Q: The target is dUTP diphosphatase from Thermoanaerobacterium, possibly just one domain of it: MIKIKVLDEKCRPIRGTKDSAGIDLKAKISEPIKLKSMERCCIPVGIAVEIPIGYVGDVRPRSGLARDHGVVTTYGTIDSDYRGEIFVNLINLSQEIYEIKPYERVAQLVVVKLDDNEIEFVDELSETDRGIGGFGHTGKF
The starting design is a minibinder of 80 residues: RNMELLSAVTLDGDRYEFHLVSVPALTDDPDDREYFFVILVKDADGRLLWGAAIPATDDEAAGLAFLQEQGEEFVEEYNR

Structure prediction before any mutation:
Amino acid sequence: MIKIKVLDEKCRPIRGTKDSAGIDLKAKISEPIKLKSMERCCIPVGIAVEIPIGYVGDVRPRSGLARDHGVVTTYGTIDSDYRGEIFVNLINLSQEIYEIKPYERVAQLVVVKLDDNEIEFVDELSETDRGIGGFGHTGKF
Amino acid sequence: RNMELLSAVTLDGDRYEFHLVSVPALTDDPDDREYFFVILVKDADGRLLWGAAIPATDDEAAGLAFLQEQGEEFVEEYNR
């Protein structure tokens, strides 16, 4: 279960289905920002999250911004112990000014389960049919 | 300020081209120089399909490998 602290009610996300895209991240800005060609901005998204232990939050681009406007967003990682407001970087790679509007969806947050396999250092590995010698070895343990 | 092409990789029998670029961030402060690694995924006609960025780090190879992996995942989904 992800917990969301809403810092700005106009940024309150609507969770899609389990199989849909992530949680929408909206620009917490009071006035439009004109993002010029090759310009970057870093904007808050009006929420903070509590990611469950064993998971991470991935801040991912929205597909339409790059395709339709040449505006890319940075990937970000939200660790399970991070409690601060989420920020998103946008970079305009087009030749046109892109105007970011207040509360526009600018990224998405996807919660991903970590593969937490333990590491054990050993002097020996178990035997297998293949072993280290190659073809034809048999033995099951 | 101009993007710098770091690598170009074709995929899927030249159906897609990944452009891995370094992009200097432009700000109001002339002393504020931040760089980003960016992947641009284009189709055979040069049309931009997708893109993403990460902050540039000293480990360029790791950053570009991460972005290329994301582009490959995008193409796999896109081809469905």
Which part of the target does it address, and how?

A: It sits on two neighboring stretches of target strand with the loops beside them. One runs through target M38, R40 and C41; the other through V72, T73, T74 and Y75, with I91 and L93 close by. The binder's F36, on strand 3, lies against target R40, T74 and I91, while its E34 forms a salt bridge with R40. On strand 4, binder A53 pairs backbone to backbone with target T73 and Y75. Binder W50, A52, F66 and Q70 surround Y75, and M3, V23, A25 and L26 cover the M38, R40 and L93 side. All of this is computed: the structures and the binding outcomes alike come from a structure prediction model and its scoring of the interface, not from experiment.

Q: Start with the loop after strand 2. What does A25Q do?

A: In the baseline, A25 is a small side chain resting against target R40. The candidate with glutamine is predicted to bind worse, and the model finds no placement it trusts for Q25. A longer, polar side chain may simply fit poorly where a small one sat. The starting design remains the baseline.

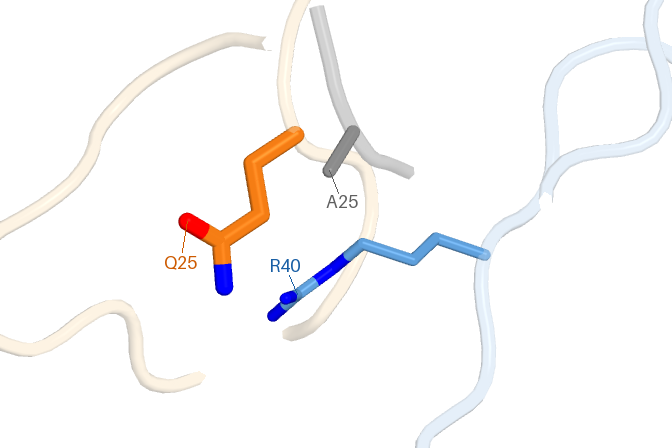
Close-up of A25Q, with the old side chain in gray, the new one in orange and target R40 in blue. Dashes in these pictures mark polar contacts in a single prediction; the text counts only contacts that most of the models share.

Q: Next door is L26. What if L26R is combined with L49V on strand 4?

A: L26 lies against target M38, and L49 only grazes R67. The candidate comes out level with the baseline, which stays. R26 now shows backbone hydrogen bonds with M38 and R40, while V49 makes only slight contact with S63 and R67. The added backbone bonds may offset the lost leucine contact, though the paired test cannot separate the two substitutions.

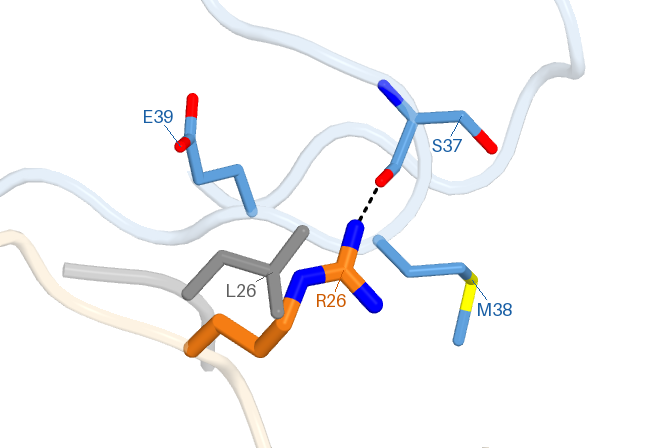
Close-up of L26R beside target residues S37, M38 and E39.

Q: A53 is the strand 4 residue paired with the target. What about A53T?

A: A53 exchanges backbone hydrogen bonds with target T73 and Y75, and its methyl group sits against T74. With threonine the candidate is far inferior by the score, and the residue has no dependable placement. The likely reason is size: there may be little room for a bulkier side chain so close to the target strand. The baseline holds.

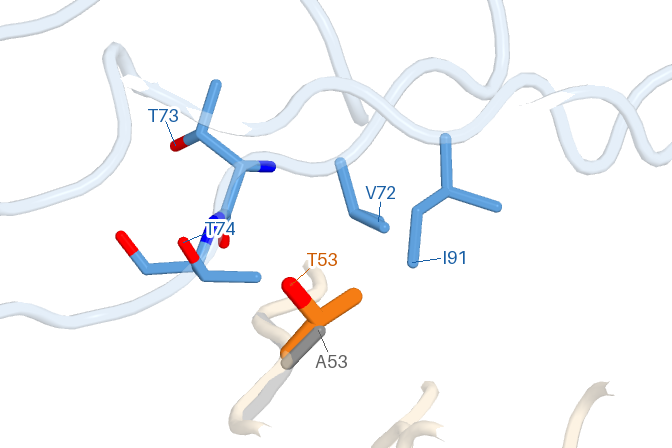
Close-up of A53T, the variant laid onto the earlier design's pose, with target V72, T73, T74 and I91.

Q: F36 is in the middle of the site. What does F36Y change?

A: The phenylalanine ring covers target R40, T74 and I91 without any polar contact. The tyrosine candidate comes out ahead in the prediction and becomes the new baseline. Y36 keeps all three of those contacts and adds a hydrogen bond to R40. That suits a spot that is partly greasy and partly charged: the ring stays, and the hydroxyl gives the arginine a polar partner.

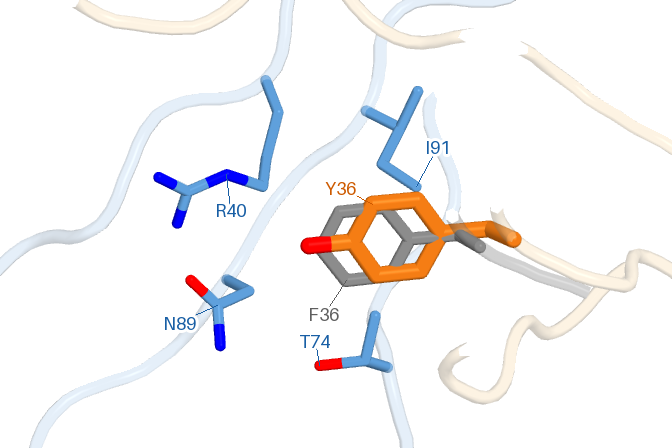
Close-up of F36Y with target R40, T74, N89 and I91.

Q: With Y36 in place, consider K42F, further along strand 3.

A: K42 has no steady contact with the target. The candidate is predicted to bind far worse, and F42 is not placed with any confidence. Since the lysine was not touching the target, the contacts do not explain so large a drop. The Y36 design stays as the baseline.

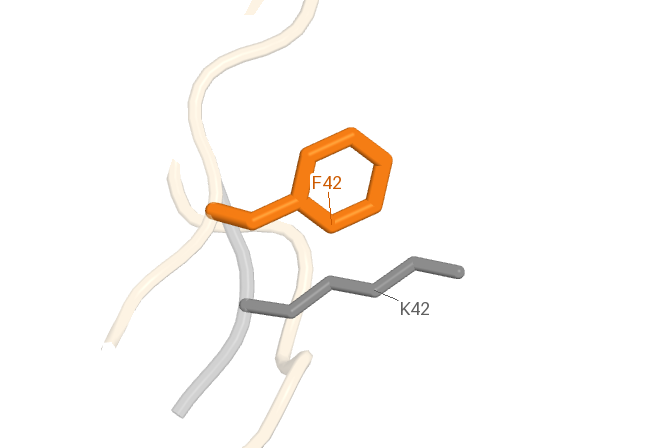
Close-up of K42F, where no target residue is near enough to be drawn.

Q: And V75L, on helix 1?

A: V75 makes no lasting contact with the target either. By the score, the candidate and the baseline are about equal, so nothing is carried forward. L75 does not reach the target; the one gain is elsewhere, where binder W50 now touches S63. One extra methylene away from the interface would be expected to matter little.

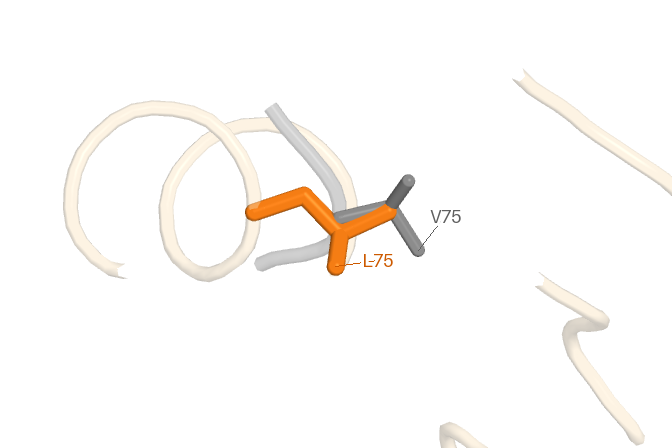
Close-up of V75L, with no target residue near enough to be drawn.

Q: What about two substitutions together, H19W on strand 2 and A62R on helix 1?

A: Neither H19 nor A62 holds a steady contact with the target. The pair falls far behind in the prediction, with no trustworthy position for W19 or R62. Both new side chains are much larger than the old ones, which may disturb the binder itself, but the test does not show which is to blame. The baseline is unchanged.

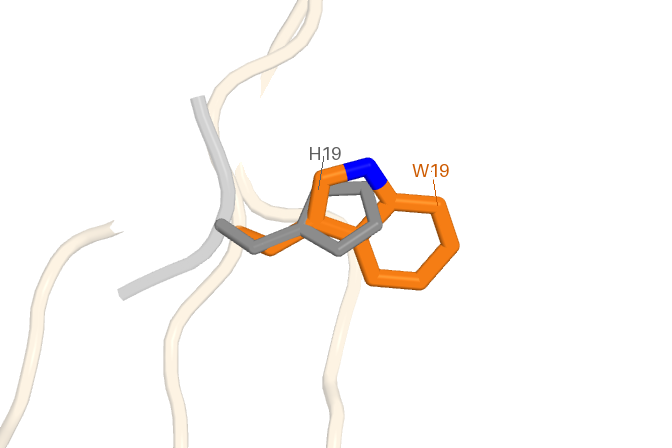
Close-up of H19W, the variant laid onto the earlier design's pose, with no target residue near enough to be drawn.

Q: Then D32E, in the loop before strand 3, with E60Q on helix 1?

A: D32 and E60 both lie off the interface. This candidate is superior by the score and becomes the baseline. Yet E32 and Q60 do not touch the target either, so the contacts offer no explanation, and the credit cannot be divided between them.

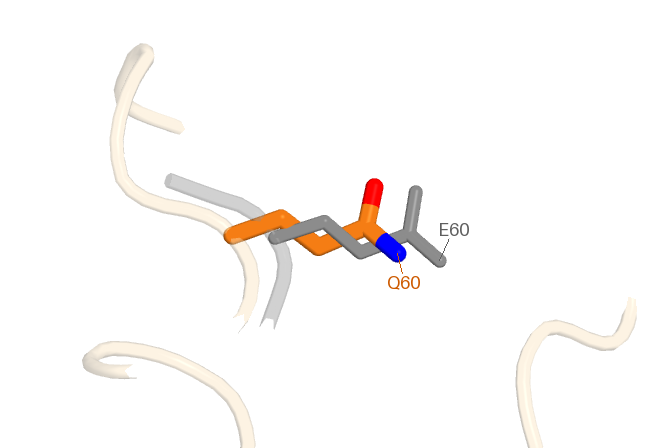
Close-up of E60Q, with no target residue near enough to be drawn.

Q: From that design, how does V38M on strand 3 fare?

A: V38 just brushes target V72 and L93. The methionine candidate is predicted to bind far worse, and M38 of the binder has no reliable placement. The longer side chain may not fit where the compact valine did. The baseline keeps its valine.

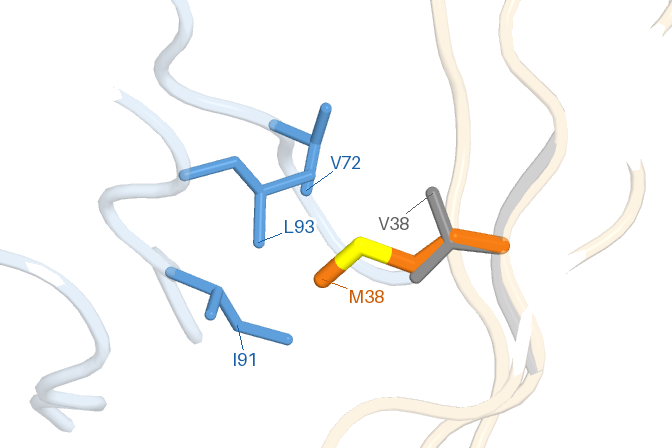
Close-up of V38M, the variant laid onto the earlier design's pose, with target V72, I91 and L93.

Q: Now the Y75 side of the site: A52S with Q70Y?

A: A52 rests against target P61 and Y75, while Q70 both touches Y75 and hydrogen-bonds to it. The candidate is far inferior by the score, so the baseline stands. The binder shifts: S52 keeps P61 and bonds to the backbone of T73, but Y70 moves to R60, and both residues lose Y75. Binder W50 and F74 gain contacts with P61 and S63. Losing the hold on Y75 may outweigh these gains, though neither substitution can be singled out.

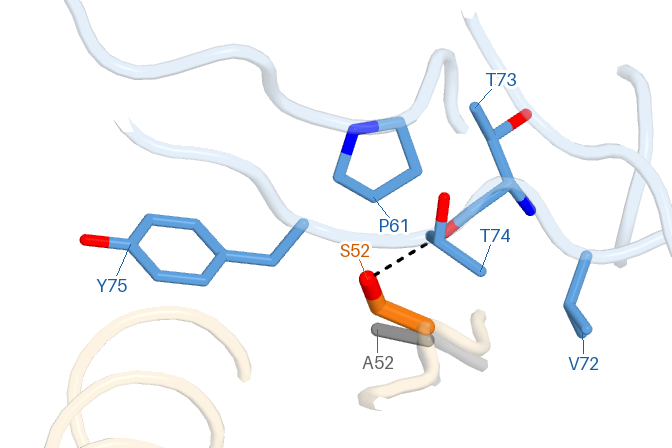
Close-up of A52S with target P61, V72, T73, T74 and Y75.

Q: And A52H with I54M, on the same strand?

A: A52 again sits on P61 and Y75, and I54 also lies against Y75. The candidate comes out far behind, with neither H52 nor M54 confidently placed. Histidine is much bulkier than alanine, which may crowd the strand, but the change at 54 could contribute too. The baseline does not move.

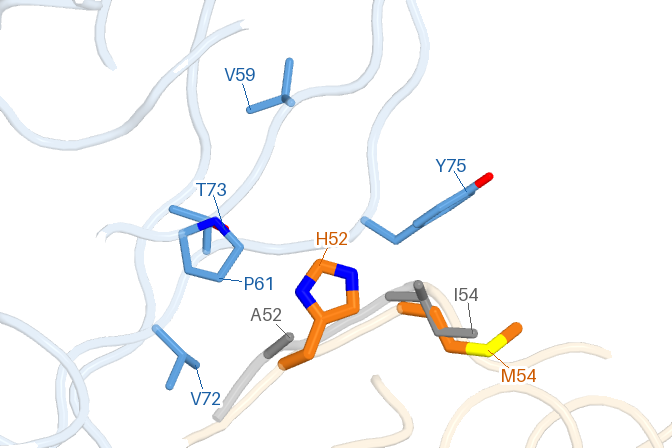
Close-up of A52H and I54M with target V59, P61, V72, T73 and Y75.

Q: Away from the target, what does D14Y on strand 2 do?

A: D14 has no steady contact with the target. Even so, the candidate is predicted to bind far better and becomes the new baseline. Y14 does not touch the target either; instead the whole pose shifts. Binder V21 now meets L93, and V23 leaves L93 for M38 and E39. M3 loses M38, and L26 loses its backbone bond there. The swap removes a negative charge and adds an aromatic ring, but the contacts do not show why the gain is so large.

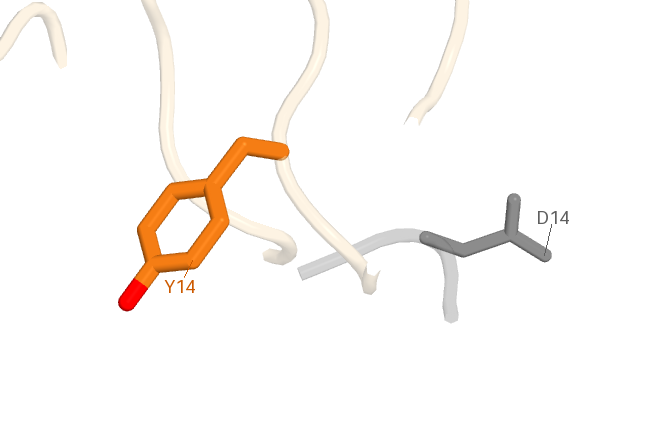
Close-up of D14Y, the old binder laid onto the new pose, with no target residue near enough to be drawn.

Q: In this new pose, what happens with Y36E?

A: Y36 hydrogen-bonds to target R40 and N89 and lies against R40 and I91. The glutamate candidate scores about the same, so the tyrosine stays. E36 forms a salt bridge with R40, bonds to T74 and touches T74 and I91. Nearby, V23 trades M38 and E39 for I91. An acid pairs naturally with arginine, which may make up for the lost ring.

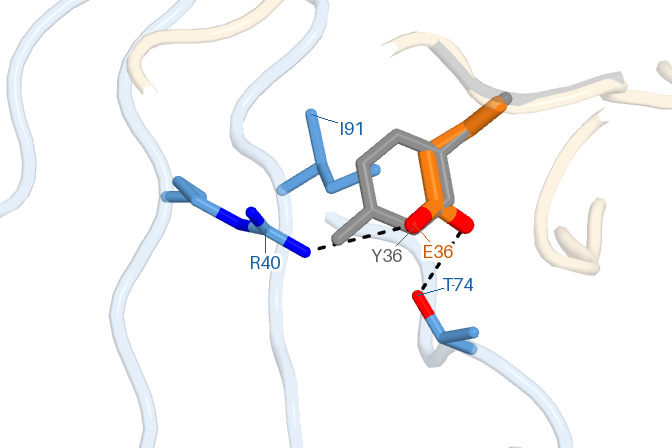
Close-up of Y36E, the old binder laid onto the new pose, with target R40, T74 and I91.

Q: Returning to strand 4, what about A53V with I54L?

A: A53 still pairs with the backbone of T73 and Y75, and I54 grazes T74 and Y75. This candidate is much worse in the prediction, leaving the baseline as it was. V53 gains contact with V72, T74 and I91 but keeps only the backbone bond with Y75, and Y36 loses its bond to N89. Extra bulk at 53 may disturb the strand pairing, with the caveat that I54L came along.

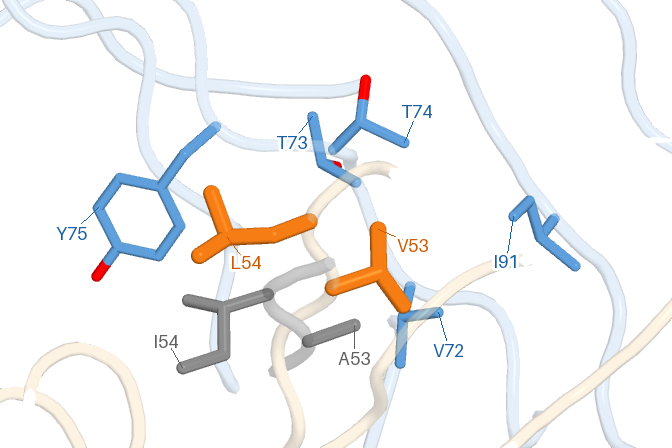
Close-up of A53V and I54L with target V72, T73, T74, Y75 and I91.

Q: Does K42F behave any differently in this baseline?

A: K42 still makes no steady contact with the target. This time the candidate is roughly level with the baseline, which is kept. F42 is placed, but away from the target, and M3 loses its contact with L93. The effect of this substitution evidently depends on the rest of the design, for reasons the contacts do not reveal.

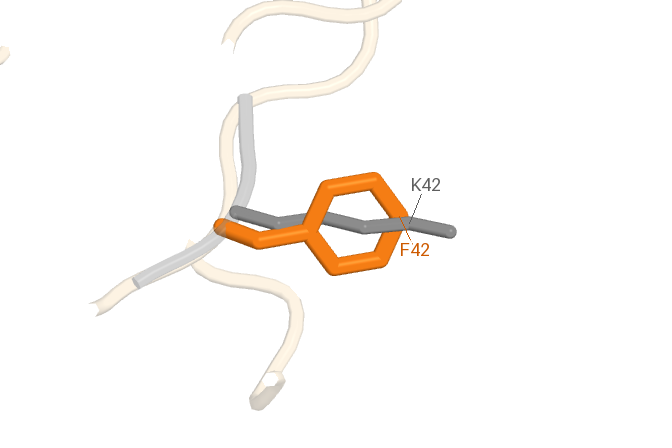
Close-up of K42F in the later baseline, with no target residue near enough to be drawn.

Q: And M3R, on strand 1?

A: M3 rests against target L93. The arginine candidate shows no clear difference in predicted binding, so methionine stays. R3 hydrogen-bonds to the backbone of L93, a polar contact that may stand in for the greasy one.

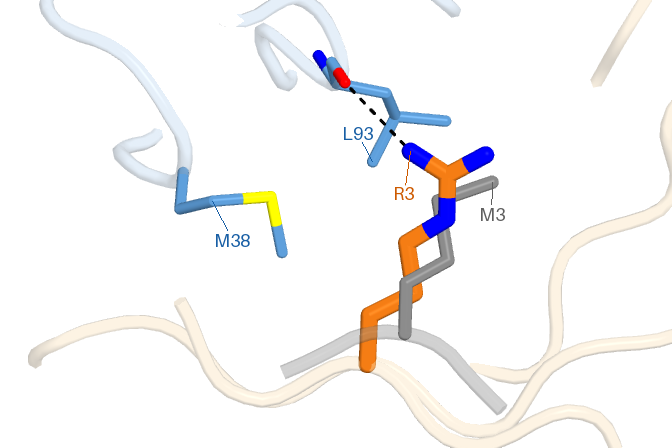
Close-up of M3R with target M38 and L93.

Q: Which design is the best overall, then?

A: It is the one carrying F36Y, D32E, E60Q and D14Y, predicted to bind far better than the starting design, with a confidently modelled interface. Its sequence is: RNMELLSAVTLDGYRYEFHLVSVPALTDDPDEREYYFVILVKDADGRLLWGAAIPATDDQAAGLAFLQEQGEEFVEEYNR

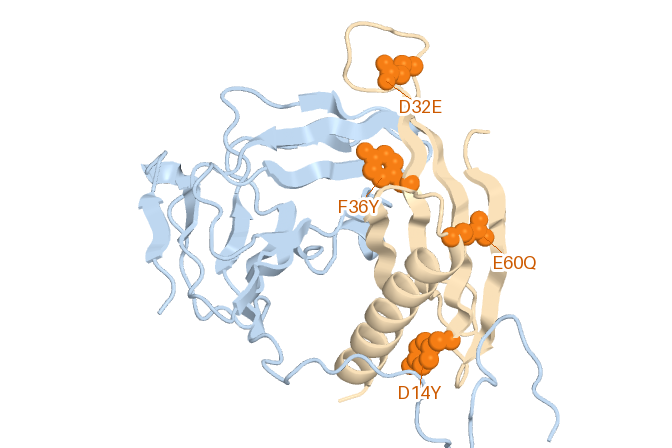
The whole final complex, target in pale blue and binder in pale orange, with the side chains that differ from the start as orange spheres.

Q: What does this target want from a binder?

A: The predictions favor a partner for target R40 at the center. E34 supplies a salt bridge throughout, and position 36 favors tyrosine over phenylalanine, with glutamate about as good as tyrosine. Strand 4 carries the pairing with T73 and Y75. There, position 53 favors alanine: threonine alone is much worse, and valine is too, though tested alongside I54L. Alanine is also the safer choice at 52, where serine and histidine both fell far behind, each with a second substitution. W50, A52, F66 and Q70 together hold Y75.

At the M38 and L93 edge, greasy side chains such as V21, V23 and M3 serve well, but position 3 tolerates arginine, and position 26 appears to as well. Small A25 is favored over glutamine, and compact V38 over methionine. Finally, residues that never touch the target can still matter: D14Y brings the largest predicted gain, and K42F goes from very harmful to neutral as the design around it changes. Such positions are worth testing again whenever the baseline moves.